# Varying an antibody Fv at the active site of thioredoxin

The surface covered by this antibody Fv lay around the active site of a bacterial thioredoxin. It took in an exposed tryptophan loop, the start of the following helix, and a neighbouring proline-rich patch.

Target: MPTVELTKENFEQTVTGSEIVLIDFWTGWCGPCRMFGPVYEKAAERHQDIVFGKVDTEAQPELAGAFQISSIPTLMAVRDRTVLYAQPGALPPQALEELIARIRSVDMDDVHRQAATRAAERN

Starting Fv: VH: QVQLVESGGGVVRPGRSLRLSCAASGFTVSDYDMNWVRQAPGKGLEWVAYIEKKSDSKYYRDSVKGRFTISRDDSKNTLYLQMNSLRTEDTAVYYCAREDDFEDESGVIYYAMAVWGLGTTVTVSS VL: DIVMTQSPLSLSVTPGEPASISCRSSQSLQLSEDDSLLDWYLQKPGHSPQLLIYLASNRYSGVPDRFSGSGSGTEYTLKISRVEAEDVGVYYCMQQLEFPLTFGQGTKLEIK

The predicted pose of the binder on its target:
């Protein structure tokens, strides 16, 4: 199965168990969600090293609320437990591929170093 | 040739039930999103129900929710609308419609009801 | 529910002349800068509906090029550059941004 249904029960272990996780917050009555679904599924087939998660916001209202999802679809990208992207809207295939390439190219040592520096400065 | 043919309409009293059938030929019904759309005499088009391809996800207009059930039988390649507790305002010609997929140059998939059946007439009167 | 309002509800056109039908939605149907979730259908007398235009501006296969769709946001227009006798019928716009899918009231086109 190229995509994974995410629930409040498996969300944390999924995000912590994989280097890169994408998350599609969606619901079935949403026209743009219907159009984004196939794009997301095709990308999951091409990028089998990435976990492509899906959160049904009507089935998982607590999970959607925790991330303040107010518009669907919303796409989130998490790498090394760090949210690098969270935007509402469906992406065309080329834009999703460009996003994935950008997520892969992020210098995560620098991201974590900057976070540690900011925490030290506060102290 | 792609075709949809509805059957099962008739004249019934309020409170009774009918089951409409939509026989598909030239394609596999479970490969497409399917809809029921109705048209009361002298009135416009009104969407009734939807069933998602390959799954049992279903949606209904509020006025029929709890009374109507959309379903399909893959072995018979047929879409159904079970209509319970019929009311006079349910009087209409009922069409089944197949949503076709349209892929743009960017690879985004769009949907529209491109294939329509011939319609079957349901009359609910006392 | 998204309300679709068509105008005019009826029009009578001399053969060979243009026709224009408006459709307004109660909220934006815009998916992207170039795409809107709005379709147009024609129901000829005694027939089932047929798809004419999808995503506001794309002609369905086999639809003559005298039909064109345009618009964005909440305002959409179907134009027929030269009306022919076979164009008689009732035209409907429909939104597919969310369920319930909703149609306009219809515009009856007749030949004068």
């Amino acid at each position: 199965m190229p995509t994974v249904e995410l629930t409040k029960e498996n969300f944390e272990q999924t995000v912590t168990g994989s280097e890169i996780v994408l998350i599609d917050f969606w619901t079935g009555w949403c026209g743009p969600c219907r159009m984004f679904g196939p794009v997301y599924e095709k990308a999951a087939e091409r990028h089998q090293d990435i976990v492509f998660g899906k959160v049904d916001t009507e089935a998982q209202p607590e999970l959607a609320g925790a991330f303040q999802i107010s518009s669907i679809p919303t796409l989130m990208a998490v790498r090394d437990r760090t949210v690098l992207y969270a935007q509402p809207g469906a992406l065309p295939p080329q834009a999703l591929e460009e996003l994935i390439a950008r997520i892969r190219s992020v210098d995560m040592d620098d991201v974590h170093r900057q976070a540690a520096t900011r925490a030290a400065e506060r102290n | 040739q792609v075709q949809l043919v509805e059957s099962g309409g008739g004249v019934v009293r309020p409170g009774r039930s009918l089951r409409l059938s939509c026989a598909a030929s030239g394609f596999t019904v479970s490969d497409y999103d399917m809809n029921w759309v109705r048209q009361a005499p002298g009135k416009g088009l009104e969407w009734v129900a939807y069933i998602e391809k390959k799954s049992d996800s279903k949606y209904y207009r509020d006025s029929v929710k709890g009374r109507f059930t959309i379903s399909r039988d893959d072995s018979k390649n047929t879409l159904y609308l079970q209509m319970n507790s019929l009311r006079t305002e349910d009087t209409a010609v009922y069409y089944c419609a197949r949503e076709d997929d349209f892929e743009d140059e960017s690879g985004v998939i769009y949907y529209a009801m491109a294939v329509w059946g011939l319609g079957t007439t349901v009359t609910v009167s006392s | 529910d998204i309300v679709m309002t068509q105008s005019p509800l009826s029009l009578s056109v001399t053969p060979g002349e243009p026709a224009s039908i408006s459709c307004r939605s109660s909220q934006s149907l815009q998916l992207s800068e170039d795409d809107s979730l709005l379709d147009w259908y024609l129901q000829k007398p005694g027939h089932s509906p047929q798809l004419l235009i999808y995503l506001a501006s794309n002609r369905y296969s086999g639809v003559p090029d005298r039909f064109s769709g345009s618009g964005s946001g909440t305002e959409y227009t179907l134009k027929i550059s030269r009306v022919e006798a076979e164009d008689v019928g009732v035209y409907y716009c429909m939104q597919q941004l969310e369920f319930p899918l909703t149609f306009g009231q219809g515009t009856k086109l007749e030949i004068k």

Every structure and effect described here came from computational prediction, and none was measured. Binder residues carry H: or L: for the heavy or light chain, and target residues have no prefix. Numbering is sequential along each chain and follows no antibody scheme. Each step mutated the parent sequence, meaning the best design up to that point.

## 1. L:L37I

L:L37, in CDR-L1, rested against P32 and M35 on the target helix. For the L:L37I variant, predicted binding deteriorated. No reliable pose emerged, so the new contacts were unknown. Isoleucine is just as hydrophobic but branches nearer the backbone, which may have spoiled the fit.

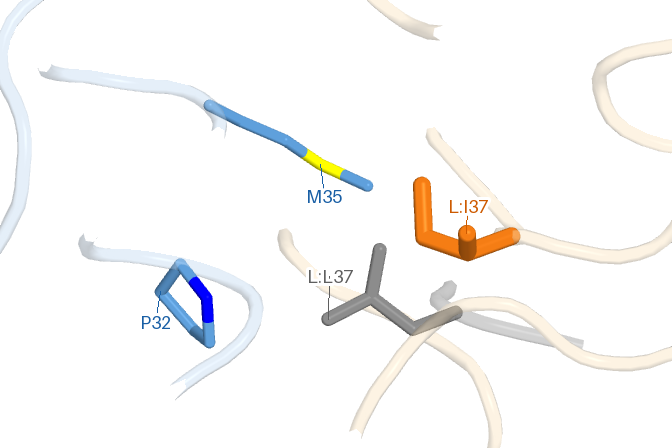
L:L37I beside P32 and M35, with the old side chain gray, the new one orange and target residues blue. Each close-up shows one of several predicted models, with close polar atoms joined by dashes; the text counts only contacts that most of the models share.

## 2. L:Q96H

L:Q96, in CDR-L3, only grazed G31 and R34. The prediction for L:Q96H was that it probably made a worse binder. The Fv could not be placed with confidence. Such light contacts explained little, though a rigid ring might have disturbed the loop.

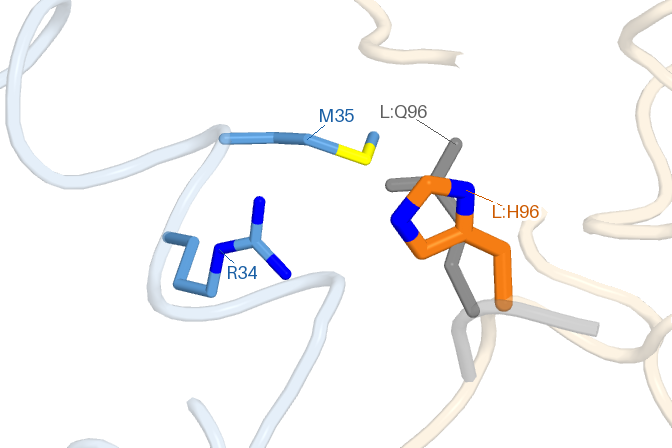
L:Q96H with target R34 and M35.

## 3. H:V108D

H:V108, in CDR-H3, leaned on P92. Honestly, the modelled H:V108D mutant looked like a step backward. Its pose was uncertain, but a carboxylate is costly to strip of water, and a proline ring presumably offered nothing in return.

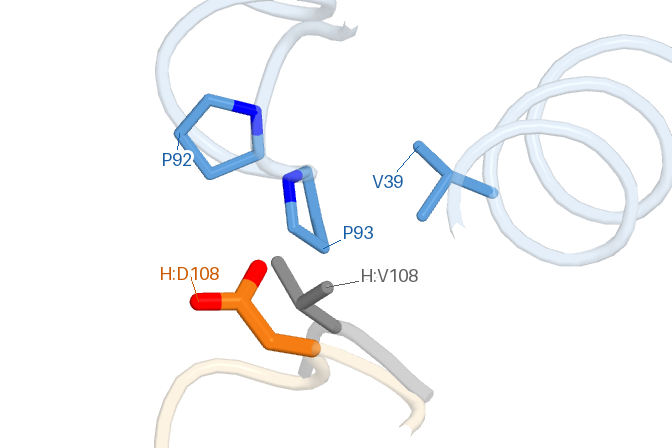
H:V108D with target V39, P92 and P93.

## 4. L:E98P

L:E98, in CDR-L3, brushed W29. With L:E98P installed, the Fv was predicted to be an inferior binder, and no dependable complex came out. Proline restricts the backbone, so it may have strained the hydrogen bond from neighbouring L:L97 to G31.

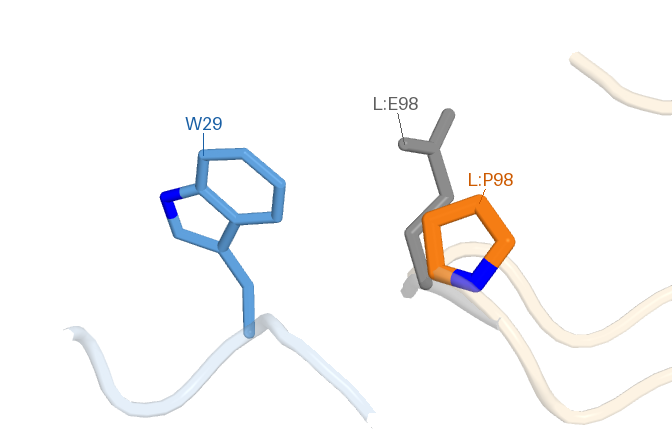
L:E98P with target W29.

## 5. H:I109V

H:I109, in CDR-H3, made glancing contact with M35 and K42. Adding H:I109V was expected to leave binding about the same, so the parent sequence stayed. Valine settled against P38, and the missing methyl group apparently mattered little.

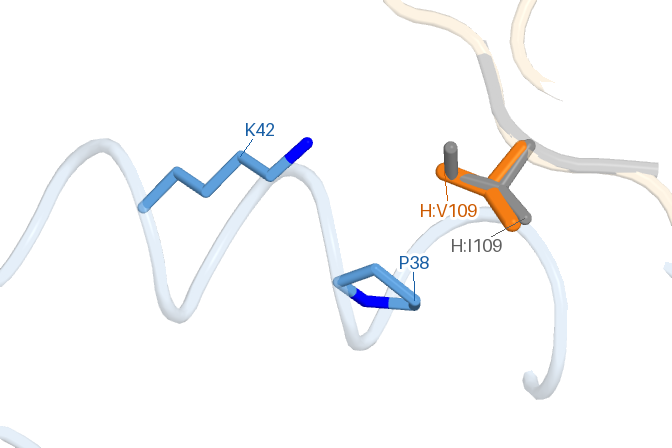
H:I109V with target P38 and K42.

## 6. H:S57R

H:S57, in CDR-H2, had no consistent contact with the target. Set against the parent sequence, H:S57R was a stronger predicted binder, and it was carried forward.

The arginine lay against W26 and formed a salt bridge with D56, both on target strands. Elsewhere, H:Y59 gained a hydrogen bond to E58, and L:F99 came to rest on R34. The long, positive side chain probably helped by reaching an aromatic and acidic patch that serine could not.

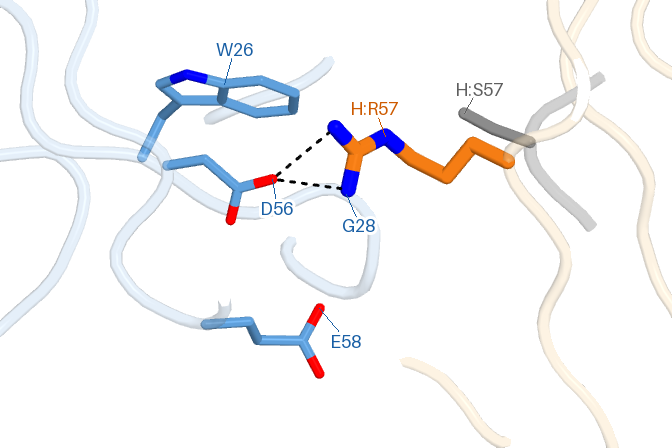
H:S57R with target W26, G28, D56 and E58.

## 7. H:Y50R

H:Y50, also in CDR-H2, sat against R34. For the H:Y50R variant, computed binding declined. The new arginine lay close to R34, and H:Y59 lost its packing on W29 and its hydrogen bonds to E58 and the W29 backbone. Repulsion between the two positive charges plausibly shifted the loop.

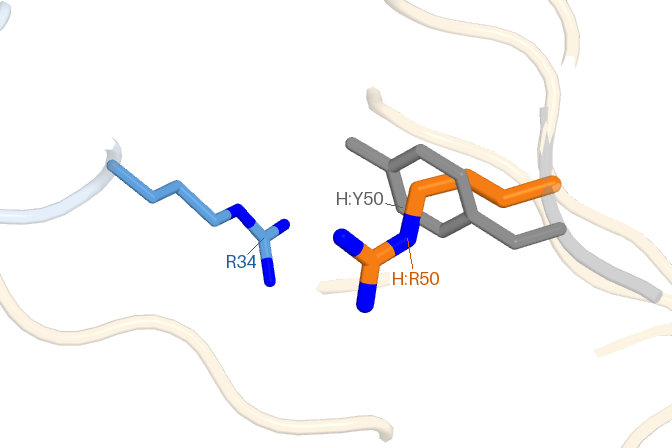
H:Y50R with target R34.

## 8. H:Y50N

The same tyrosine, still against R34 in the parent sequence, next became asparagine. H:Y50N came out as a worse predicted binder. Asparagine made no lasting target contact, H:Y59 lost both hydrogen bonds, and L:F99 left R34. Since a neutral replacement also hurt, the ring itself probably supported this region.

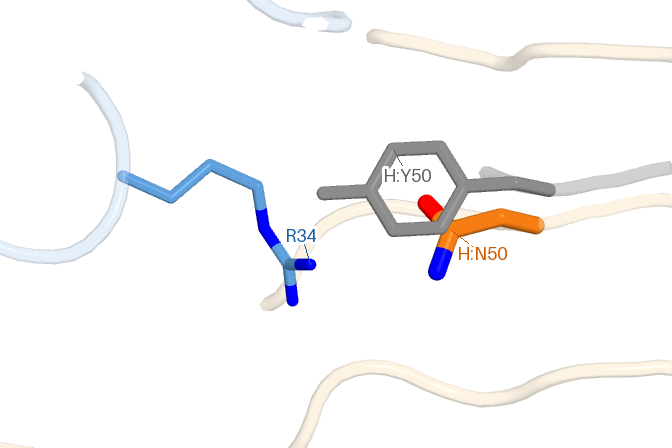
H:Y50N with target R34.

## 9. H:Y111Q

H:Y111 pressed on R34 from CDR-H3. Frankly, H:Y111Q looked like a setback in the prediction. Glutamine hydrogen-bonded to R34, but that arginine lost its salt bridge with H:D33 and its contact with H:Y50. The bond from H:Y59 to the W29 backbone also went. A flexible amide was perhaps a poor substitute for a broad ring beside R34.

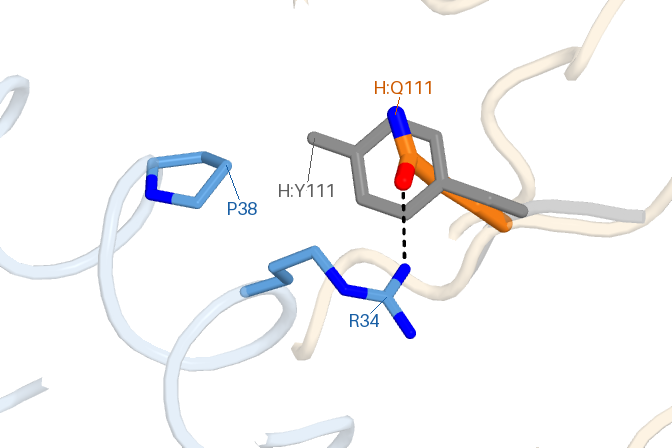
H:Y111Q with target R34 and P38.

## 10. L:F99K

L:F99, in CDR-L3, touched G28, W29 and R34, and shared a backbone hydrogen bond with W29. With L:F99K installed, the Fv was modelled as a roughly equivalent binder, and the mutation was not kept.

Lysine preserved the packing and backbone bond with W29, which may have made its charge near R34 tolerable. Meanwhile H:Y50 lost contact with R34, and H:V108 moved from P92 to P93.

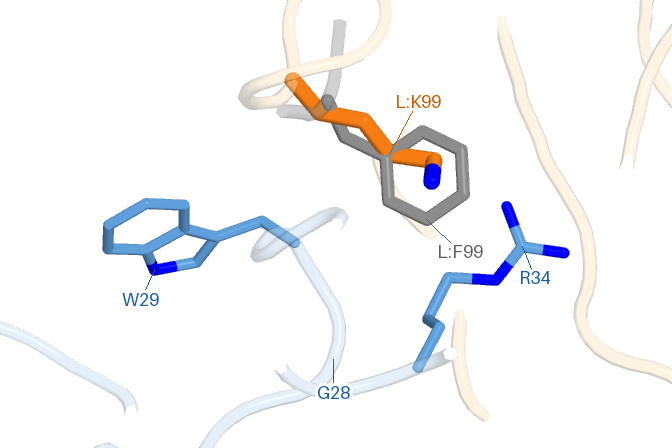
L:F99K with target G28, W29 and R34.

## 11. H:E99Y

H:E99, in CDR-H3, formed a salt bridge with R34. Adding H:E99Y made no real difference to expected binding, so glutamate stayed.

Tyrosine scarcely reached R34, which also lost its H:D33 salt bridge and H:Y50 contact, while H:Y59 lost its bond to the W29 backbone. The contacts did not explain this tolerance. Those same three losses accompanied step 9, so they were probably not the whole story there.

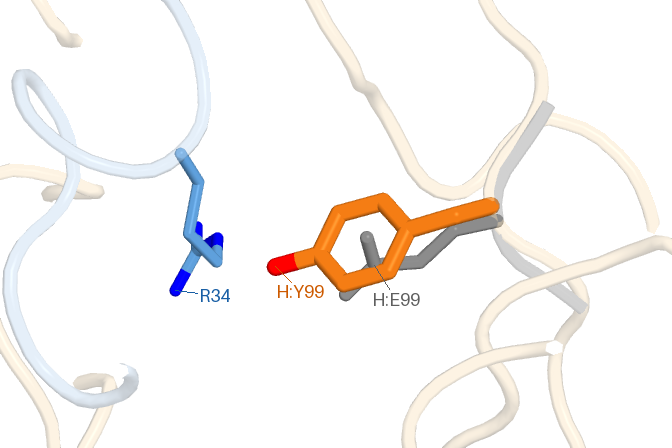
H:E99Y with target R34.

## 12. L:Q96T

L:Q96 still skimmed G31 and R34. Compared with the parent sequence, L:Q96T was predicted to bind about equally well and was left behind. Threonine kept only a faint contact with G31. Taken with step 2, this suggested room for a small polar residue but a poor fit for histidine.

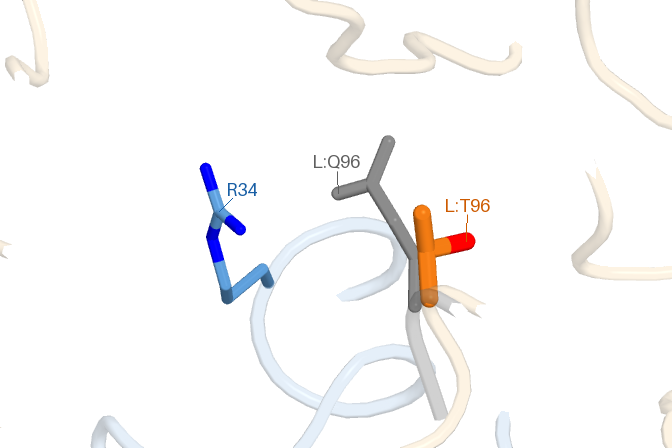
L:Q96T with target R34.

## 13. L:L97W

L:L97, in CDR-L3, covered P32 and made a backbone hydrogen bond with G31. For the L:L97W variant, predicted binding improved, and it became the parent sequence.

Tryptophan kept both interactions, and H:R57 gained contact with G28. Aromatic faces pair well with proline rings, so better coverage of P32 was a plausible reason, although this position gained no new partner.

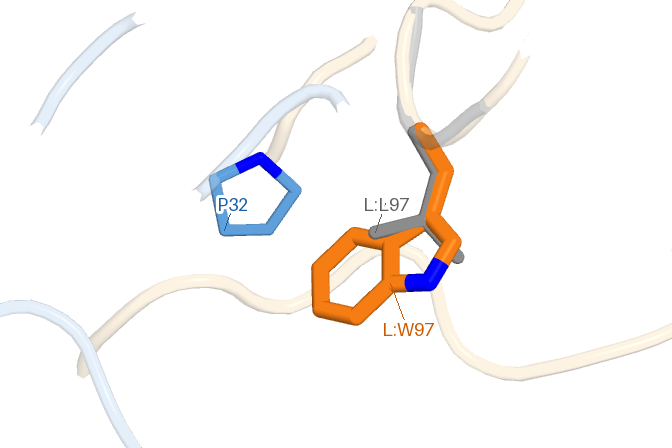
L:L97W with target P32.

## 14. H:S106G

H:S106, in CDR-H3, lay just within reach of P93. H:S106G was computed to be a roughly neutral change, and serine was retained. Glycine touched P93 just as lightly, suggesting that the hydroxyl contributed little.

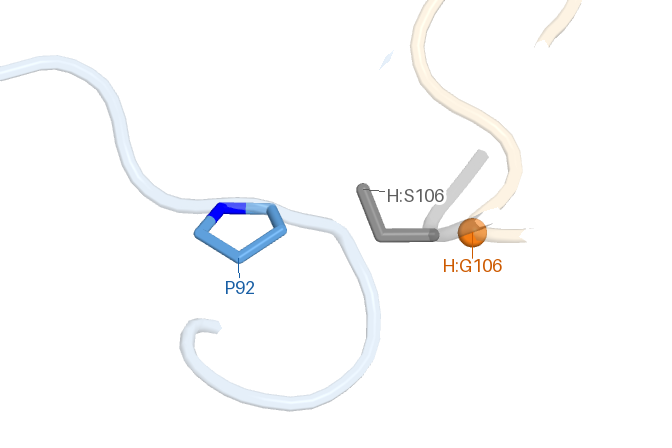
H:S106G with target P92.

## 15. L:W97I

L:W97 lay over P32, with its backbone bonded to that of G31. Honestly, the L:W97I mutant looked like a loss in predicted binding, so tryptophan stayed.

Isoleucine kept both interactions. H:R57 lost contact with G28, while L:F99 picked up G28 and H:Y111 picked up M35. These exchanges gave no clear explanation, but tryptophan had now outranked two aliphatic residues, consistent with P32 preferring a broad ring.

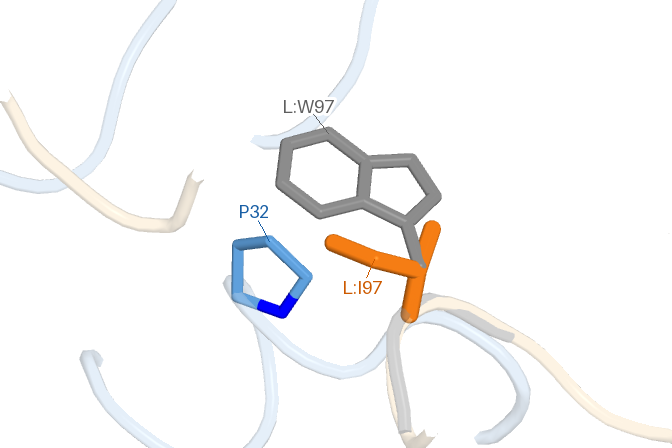
L:W97I with target P32.

## 16. H:V108F

H:V108 by now rested on both P92 and P93. With H:V108F installed, the Fv was predicted to be a superior binder, and the mutation was kept.

Phenylalanine contacted M35, F36 and V39 on the helix and A90, L91 and P92 on the facing loop. Filling this hydrophobic groove apparently outweighed the loss of a salt bridge that H:R57 had made with E58. The same nonpolar surroundings would account for the aspartate result in step 3.

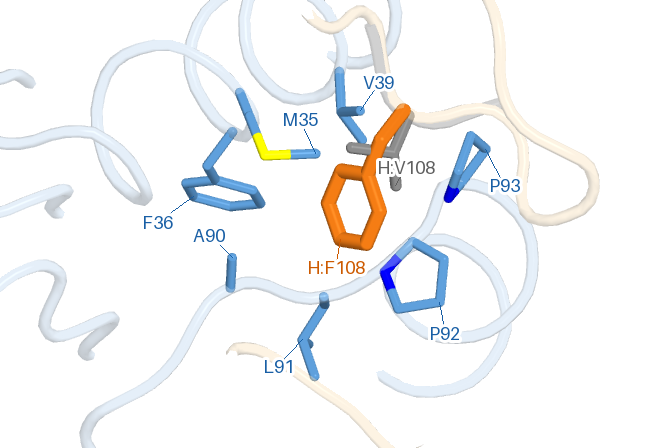
H:V108F with target M35, F36, V39, A90, L91, P92 and P93.

## The overall best and what the predictions favored

The best design of the series was H:S57R/H:V108F/L:L97W. It ranked far above the start, and its interface was predicted with confidence.

Final Fv: VH: QVQLVESGGGVVRPGRSLRLSCAASGFTVSDYDMNWVRQAPGKGLEWVAYIEKKSDRKYYRDSVKGRFTISRDDSKNTLYLQMNSLRTEDTAVYYCAREDDFEDESGFIYYAMAVWGLGTTVTVSS VL: DIVMTQSPLSLSVTPGEPASISCRSSQSLQLSEDDSLLDWYLQKPGHSPQLLIYLASNRYSGVPDRFSGSGSGTEYTLKISRVEAEDVGVYYCMQQWEFPLTFGQGTKLEIK

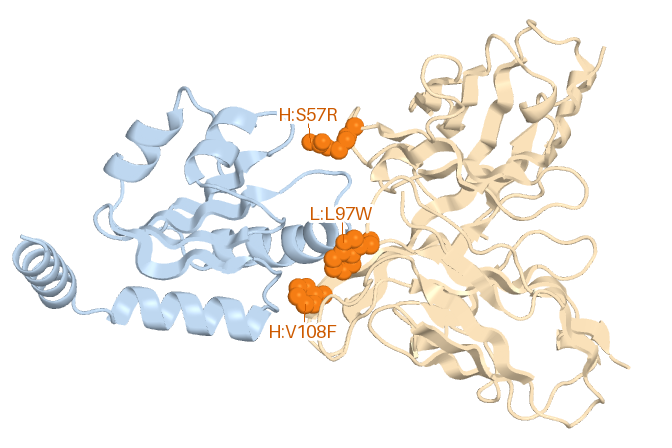
The final complex, with the target pale blue, the binder pale orange and the side chains of H:S57R/H:V108F/L:L97W as orange spheres.

The predictions favored aromatic side chains on this target's nonpolar features: H:F108 in the groove between helix and loop, and L:W97 over P32, with L:L31, L:L37 and H:Y110 covering the nearby helix. They also favored a long, positive residue at H:57 to reach W26 and D56. H:Y59 and CDR-L3 held the W29 loop through packing and hydrogen bonds to its backbone.

Around R34, the tyrosines at H:50 and H:111 were preferred to every replacement tried. H:D33 and H:E99 supplied salt bridges, although H:E99 could become tyrosine at little predicted cost. The changes to avoid were an acid at H:108, a positive or small polar residue at H:50, glutamine at H:111, isoleucine at L:37 or L:97, histidine at L:96 and proline at L:98.